# Nanobody loop swaps against the protease Prp

The target was the ribosomal processing cysteine protease Prp from Heliobacteriaceae.

Target sequence, possibly a single domain: MVKVTVYVDERQRILGFQALGHAGAAPRGQDVVCAGVSALTLSAVNGLEHFLGAEATEVSAPKPGNLSCLLRDPLAPEAAQTAQIILETMVLGLQQIAEVYPPFLHVEKRRCVPC

Starting nanobody, numbered sequentially along the chain: QVQLVESGGGLVQAGGSLRLSCAASGAPISRLAMTWFRQAPGKEREFVAAVSARFGITTYLPSVKGRFTISRDNAKNTVYLQMSSLKPEDTAVYYCGGIISYWDWDSEYEMYWGQGTQVTVSS

Here is the predicted structure of the unmutated complex.
């Protein structure tokens, strides 16, 4: 099972995420989910870095199937809004996968003060 | 709170058909991702079919694809599993499941389950 934890603050704004279990040899059916999660999470990381600069995020991928991304404080209001649009779009896609493939992906929110 | 009630199970000969129904209350099924699971005696629950909340995207267990169809009727707040070309290995208790699809900080992630309906396929 792939697990994505989305870290949020008291106002439901996304602070970052961690994706686990989306790499390596996977059983048939789960390999499609792993590919989808990788595409969504890496596109979100790439989008954040492209539009806001690499200094806007702290990204860690210490091994395959373990990706984390945290927004750095503070962000200017426009940058913060852009970050939320990118991350919320990623989460909507992940939730779609989880709805269609319930055994293979779990998406959860976790309040994190501080992450 | 969401409640799910299955019906339509029974005894059927191999090659026959059944339609299972899952009536939902407590939330519109348009806001739920709906699933069917089954459990044969002494086995773990096995995924059978799902339909997503927003776009109605369907997914099937490979062994039932082409024989089973999941669908929903939002006006009746009901999800169906149309089963055809039934085989003895399809014998199980069939459970309807539902999960709220959204961001809600105040809600815990929770899958709602019905009580199940027995399907028995004789050879």
């Amino acid at each position: 099972m792939v697990k994505v934890t989305v870290y949020v603050d008291e106002r439901q704004r996304i602070l970052g995420f961690q994706a686990l279990g989306h790499a390596g040899a996977a059983p048939r059916g789960q390999d499609v989910v792993c590919a989808g999660v990788s595409a969504l999470t890496l596109s979100a990381v790439n989008g954040l870095e492209h539009f806001l600069g690499a200094e806007a995020t702290e990204v860690s991928a210490p091994k395959p199937g373990n990706l984390s991304c945290l927004l750095r404080d503070p962000l200017a209001p426009e940058a913060a809004q852009t970050a939320q649009i990118i991350l919320e779009t990623m989460v909507l896609g992940l939730q779609q996968i989880a709805e269609v493939y319930p055994p293979f992906l779990h998406v959860e929110k976790r309040r994190c003060v501080p992450c | 709170q969401v409640q799910l009630v299955e019906s339509g199970g029974g005894l059927v000969q191999a090659g026959g058909s059944l339609r299972l129904s899952c009536a939902a209350s407590g939330a519109p099924i348009s806001r739920l991702a709906m699933t069917w699971f089954r459990q044969a005696p002494g086995k773990e629950r096995e995924f059978v079919a799902a339909v997503s909340a927003r776009f109605g995207i369907t997914t099937y267990l490979p062994s039932v694809k082409g024989r089973f169809t999941i669908s929903r009727d939002n006006a009746k707040n009901t999800v169906y599993l149309q089963m055809s070309s039934l085989k003895p290995e399809d014998t199980a208790v069939y459970y309807c499941g539902g999960i709220i699809s959204y961001w809600d900080w105040d809600s815990e992630y929770e899958m709602y389950w019905g009580q199940g309906t027995q399907v028995t396929v004789s050879s």

All structures and effects on binding described here were computed, and none was measured in an experiment.

## Around binder position 52

The first design, S52K/Y102T, came out behind the starting nanobody in the prediction. It put a long, positive side chain in CDR2 and removed an aromatic ring from CDR3. Neither nanobody could be placed reliably on Prp, so contacts offered no explanation.

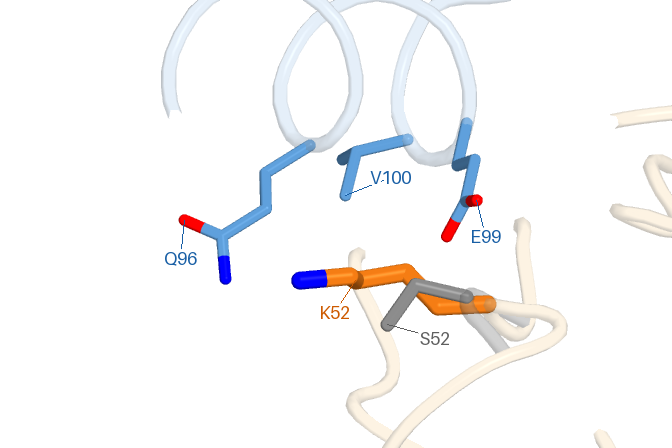
S52K with target Q96, E99 and V100, showing the old side chain in gray, the new one in orange and target residues in blue. Dashes in these pictures mark polar contacts in a single prediction; the text counts only contacts that most of the models share.

With S52F/R54S/S101Q, predicted affinity was also lower than at the start. CDR2 gained a ring and lost a positive charge, while a CDR3 serine became a longer amide. The binding mode remained uncertain.

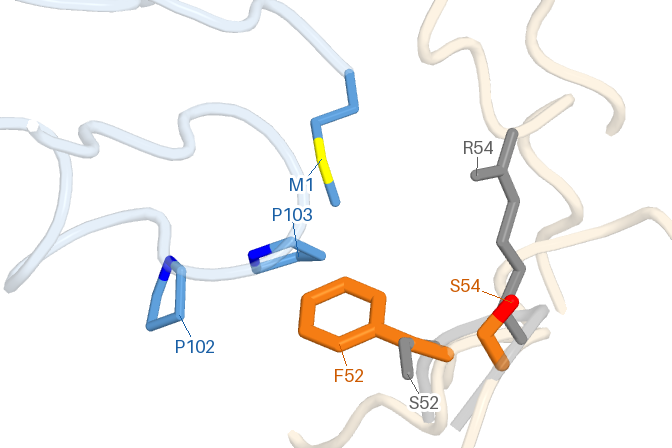
S52F/R54S with target M1, P102 and P103, the old binder overlaid on the new pose.

S52K/R54K/Y109H gave weaker predicted binding than the start. Two lysines in CDR2 and a smaller ring in CDR3 again produced no trustworthy complex to interpret.

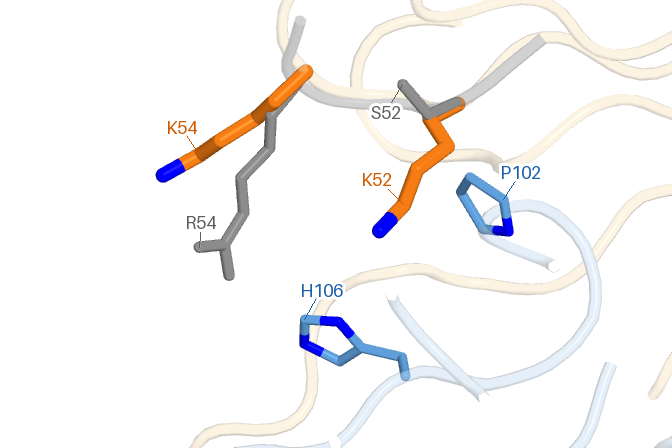
S52K/R54K with target P102 and H106, the old binder overlaid on the new pose.

S52D/E108D improved the modelled interface and became the working design. The nanobody now had a credible position on Prp, with its D52 hydrogen bonding to target Q96 and resting against Q96 and V100 on a helix. The short carboxylate may have suited the glutamine amide, despite the like charge of target E99 nearby. Binder D108, in CDR3, made no lasting contact, but the two swaps were not tested separately.

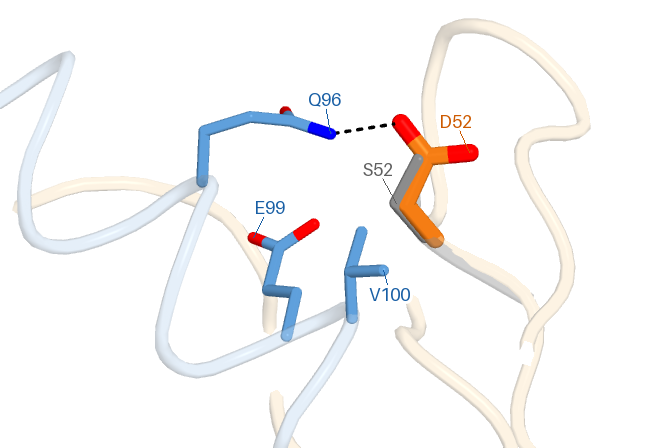
S52D with target Q96, E99 and V100.

## The target helix and neighbouring strands

Under F55L/D104E/S107D, predicted affinity fell below that of the working design. In CDR2, F55 had lain against target Q96, which leucine only grazed. In CDR3, position 104 stayed free of the target, and D107 lost the serine's faint contact with target K109. Binder I99 and Y102 gained packing, but S101 lost its hydrogen bond to target E99 and W105 left target V8 and K109, losses that plausibly outweighed the gains.

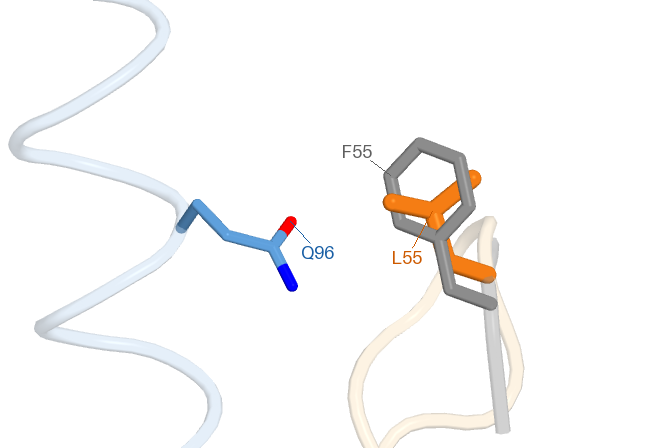
F55L with target Q96.

D52S/I99V/W103Y/Y109W left predicted binding about the same and was not kept. Binder Y109 had met target H106, V107 and K109, whereas the larger tryptophan spread over V6, V91, V107, E108 and K109. Binder Y103 reached target V91 and L92, where W103 had made no stable contact, and position 99 remained unengaged. These CDR3 gains may have been cancelled in CDR2: S52 lacked the hydrogen bond to target Q96, and F55 and T59 lost their packing.

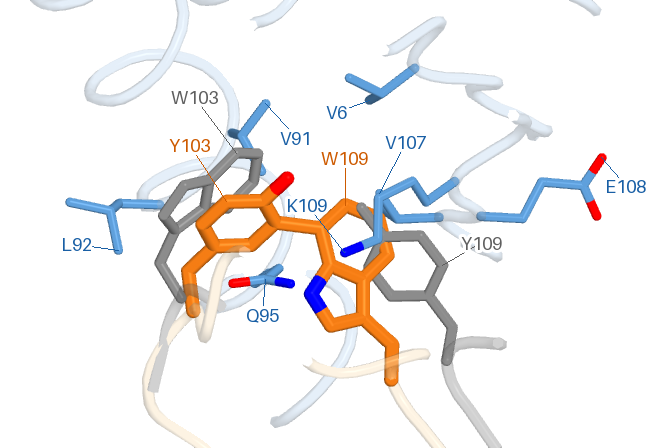
Y109W/W103Y with target V6, V91, L92 and V107 to K109, the old binder overlaid on the new pose.

The modelled interface deteriorated sharply with D104L/S107T/Y109H, and the nanobody no longer docked convincingly. Of the replaced CDR3 residues, only Y109 had been well seated, against target H106, V107 and K109. A smaller, more polar histidine may have covered that stretch poorly, although the other swaps could have contributed.

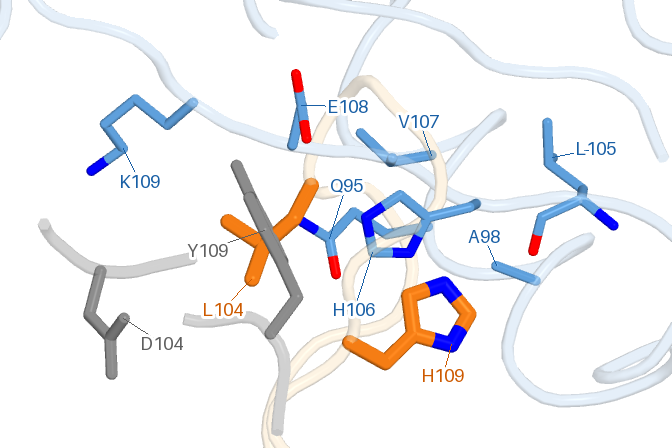
Y109H/D104L with target Q95, A98 and L105 to K109, the variant overlaid on the earlier pose.

T35F/I57V/S107V came out far behind in the prediction, with no dependable placement. Binder I57 in CDR2 had rested on target V100, while T35 in CDR1 and S107 in CDR3 had brushed target P102 and K109, respectively. Shortening the isoleucine could have loosened a hydrophobic contact, and phenylalanine could have crowded the proline.

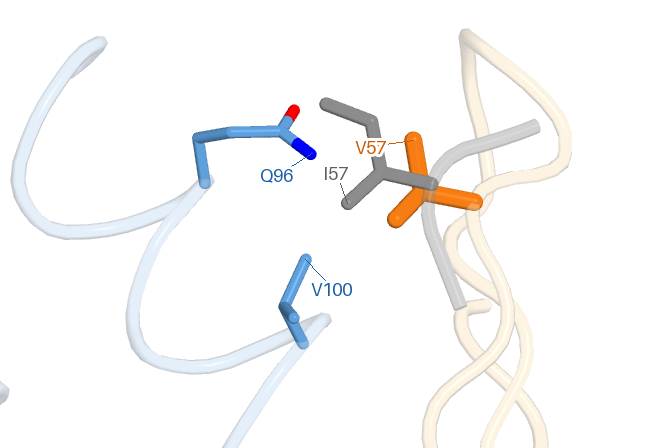
I57V with target Q96 and V100.

## CDR3 near target L92 and K109

W103Y/W105K/Y109W raised predicted affinity, and all three swaps entered the working design. Binder Y103 leaned on target L92, which W103 had not held. Binder K105 gave up the tryptophan's packing with target V8 and K109, but stayed against Q12 and formed a backbone hydrogen bond with K109. Binder W109 again left target H106 and added V6, V91 and E108, its broad indole apparently suiting this valine-rich patch. Binder D52 and T59 lost some packing. The same two aromatic swaps had earlier been part of a neutral design, so their benefit, if any, seemed to depend on the accompanying changes.

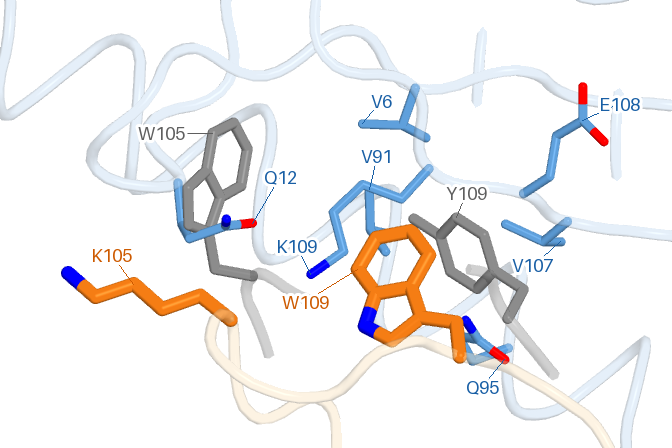
Y109W/W105K with target V6, Q12, V91 and V107 to K109, the old binder overlaid on the new pose.

With M34V/Y103F/D104Y, predicted binding was stronger again, making this the working design. The swapped residues explained little: positions 34 in CDR1 and 104 in CDR3 had no persistent target contact before or after, and F103 touched target L92 more lightly than tyrosine had. The gain may have been indirect, since binder T59 returned to target V100 and Y101, and binder Y102 settled against target Q95. Meanwhile, binder S107 lost a backbone hydrogen bond to target K109, and W109 slipped off target V107.

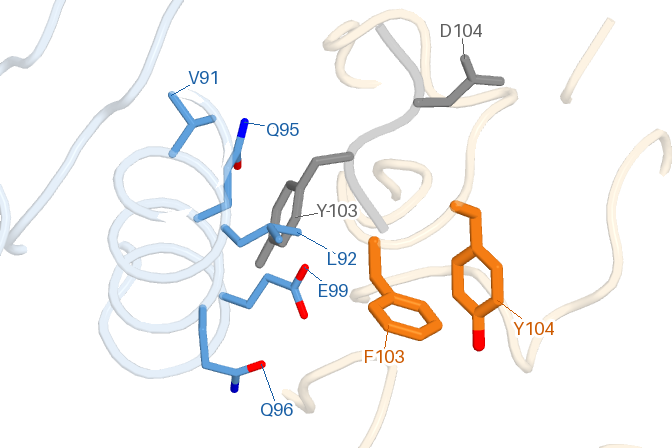
Y103F/D104Y with target V91, L92, Q95, Q96 and E99.

## CDR2 and CDR3 along the target helix

F55Y/I57T/D108F made predicted affinity far lower and left the binding mode unresolved. Binder F55 and I57 had covered target Q96 and V100, and both swaps introduced hydroxyls there, with threonine probably a poorer partner for valine. In CDR3, F108 removed a negative charge that had just reached target K109. Any of these could have mattered.

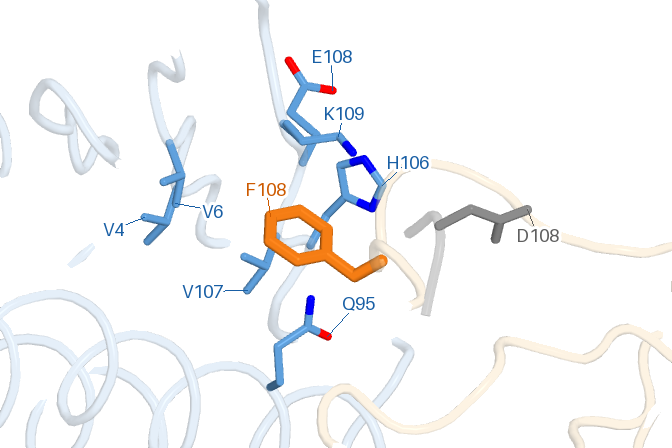
D108F with target V4, V6, Q95 and H106 to K109, the variant overlaid on the earlier pose.

For D52T/F103L, predicted binding was much weaker, and no reliable complex emerged. Binder D52 had hydrogen bonded to target Q96 while fitting against E99 and V100, a spot that branched threonine may have filled awkwardly. Leucine also removed the CDR3 ring that had skimmed target L92.

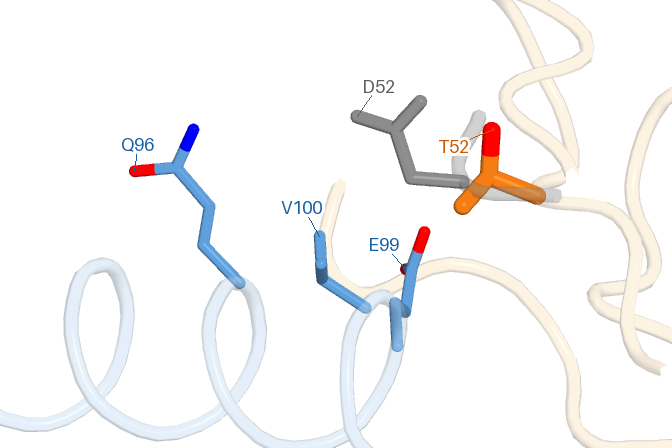
D52T with target Q96, E99 and V100.

D52L/F103Y/Y104D/E110Y also finished far behind in the prediction, its position on Prp uncertain. Two swaps restored earlier CDR3 residues, and binder E110 had made no stable contact. That left leucine 52 as a plausible but unproven cause, because its side chain could not hydrogen bond to target Q96.

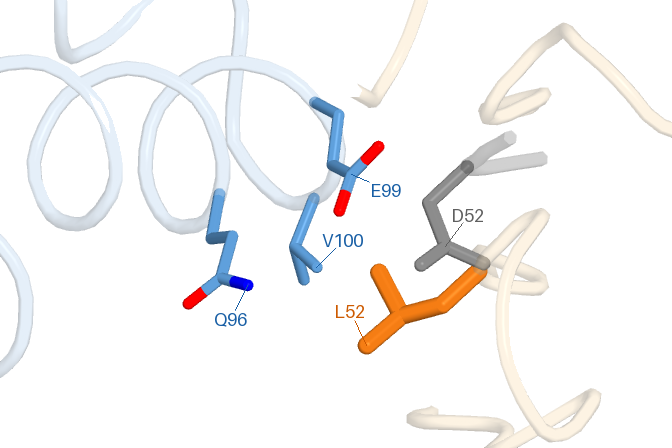
D52L with target Q96, E99 and V100.

D52E/F55L/Y102N caused a large deterioration in the modelled interface. The longer E52 lost the hydrogen bond to target Q96 yet stayed near the negative E99. Binder L55 only grazed target Q96, and N102 only grazed L92 and Q95, where the aromatic rings had packed against the two glutamines. Binder T59 also came away from target V100 and Y101. Renewed contacts with target V107 and K109 apparently could not offset this looser hold on the helix.

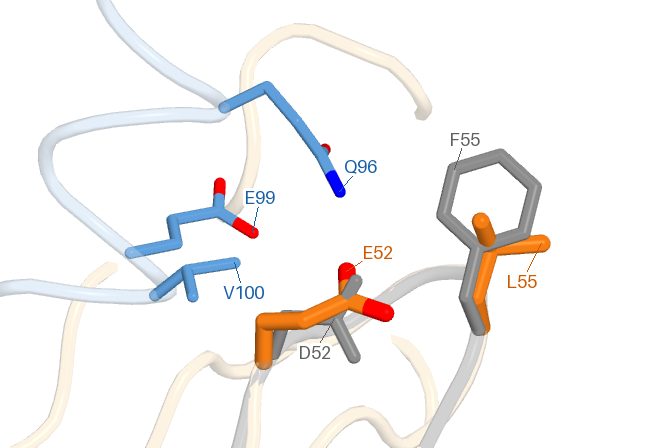
D52E/F55L with target Q96, E99 and V100.

After Y102F/W109F, predicted affinity was much lower, and the nanobody could not be placed with confidence. Binder Y102 had lain against target Q95, and W109 had spanned target V6, V91, E108 and K109. Keeping both positions aromatic was not enough, suggesting a role for the tyrosine hydroxyl, the larger indole or both.

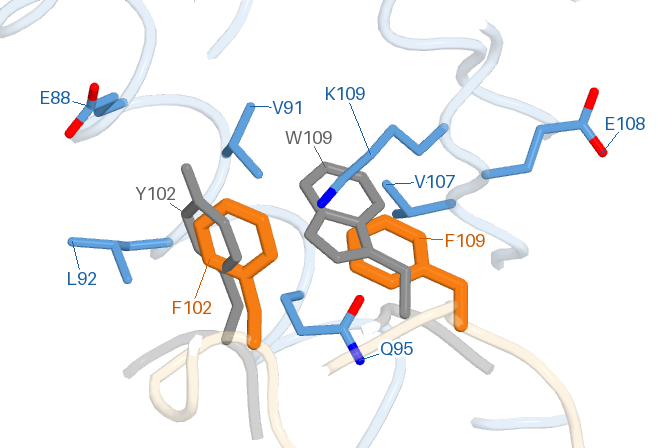
W109F/Y102F with target E88, V91, L92, Q95 and V107 to K109.

D52S/G56N/I99Q/F103Y came out ahead in the prediction and was carried forward. Binder S52 gave up the hydrogen bond to target Q96 and only brushed the helix, but it also removed a negative charge beside target E99. Position 56 in CDR2 stayed out of contact, Q99 in CDR3 newly grazed target Q95, and Y103 kept a light touch on target L92. Binder W109 regained target V107, while F55 and T59 lost packing. Relief of charge repulsion may have helped, but D52S had also appeared in the neutral design and could not take sole credit.

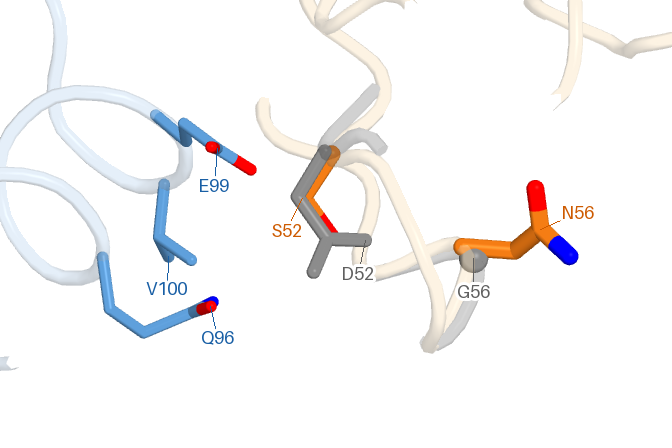
D52S/G56N with target Q96, E99 and V100.

S52Y/A53L/S101G gave far weaker predicted binding and no credible docking. Target E99 had been held by a backbone hydrogen bond from binder A53 and another hydrogen bond from S101. Glycine removed the serine hydroxyl, and two bulky CDR2 side chains probably crowded a site where small ones had fitted.

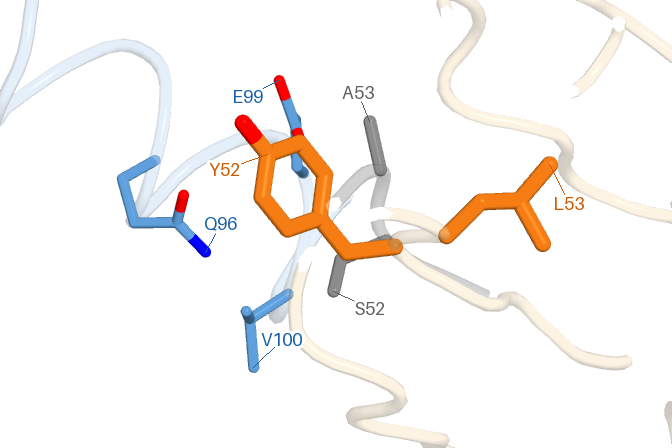
S52Y/A53L with target Q96, E99 and V100, the variant overlaid on the earlier pose.

## The interface as a whole

The best design was the one produced by D52S/G56N/I99Q/F103Y, with predicted affinity far higher than at the start. Its net swaps were M34V/G56N/I99Q/W103Y/D104Y/W105K/E108D/Y109W, and its complex was modelled with confidence.

Final sequence: QVQLVESGGGLVQAGGSLRLSCAASGAPISRLAVTWFRQAPGKEREFVAAVSARFNITTYLPSVKGRFTISRDNAKNTVYLQMSSLKPEDTAVYYCGGQISYYYKDSDWEMYWGQGTQVTVSS

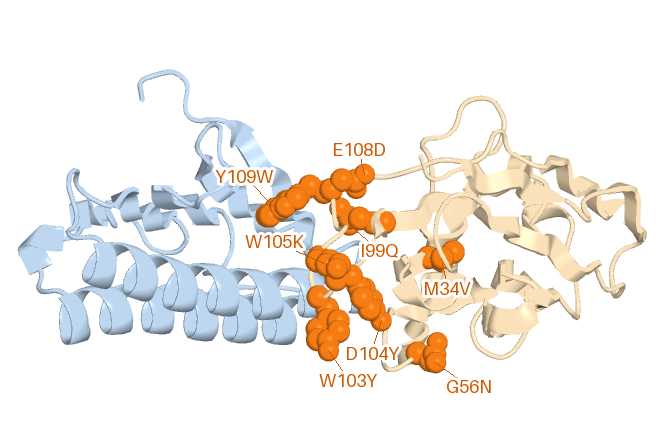
The final complex, with the target in pale blue, the binder in pale orange and side chains that differ from the start as orange spheres.

The predictions favored large aromatic residues in CDR3: tryptophan at 109 across target V6, V91 and V107 to K109, and tyrosine at 102 against target V91, L92 and Q95. Around target E99 they favored small binder residues, with A33 packing against it and S101 and the A53 backbone supplying hydrogen bonds. Hydrophobic binder I57 covered target V100, whose backbone hydrogen bonded to binder T59. Binder T35, A50 and framework F47 surrounded target P102, with F47 also reaching P103.

Binder position 52 did best as a short polar residue, serine or aspartate, and every design with K, F, T, L, E or Y there fell behind. The predictions also disfavored designs that shrank the ring at 109, replaced F55, I57, S101 or Y102, or added bulk at 35 or 53. Because swaps always came in groups, each of these preferences remained an inference about what Prp would accept.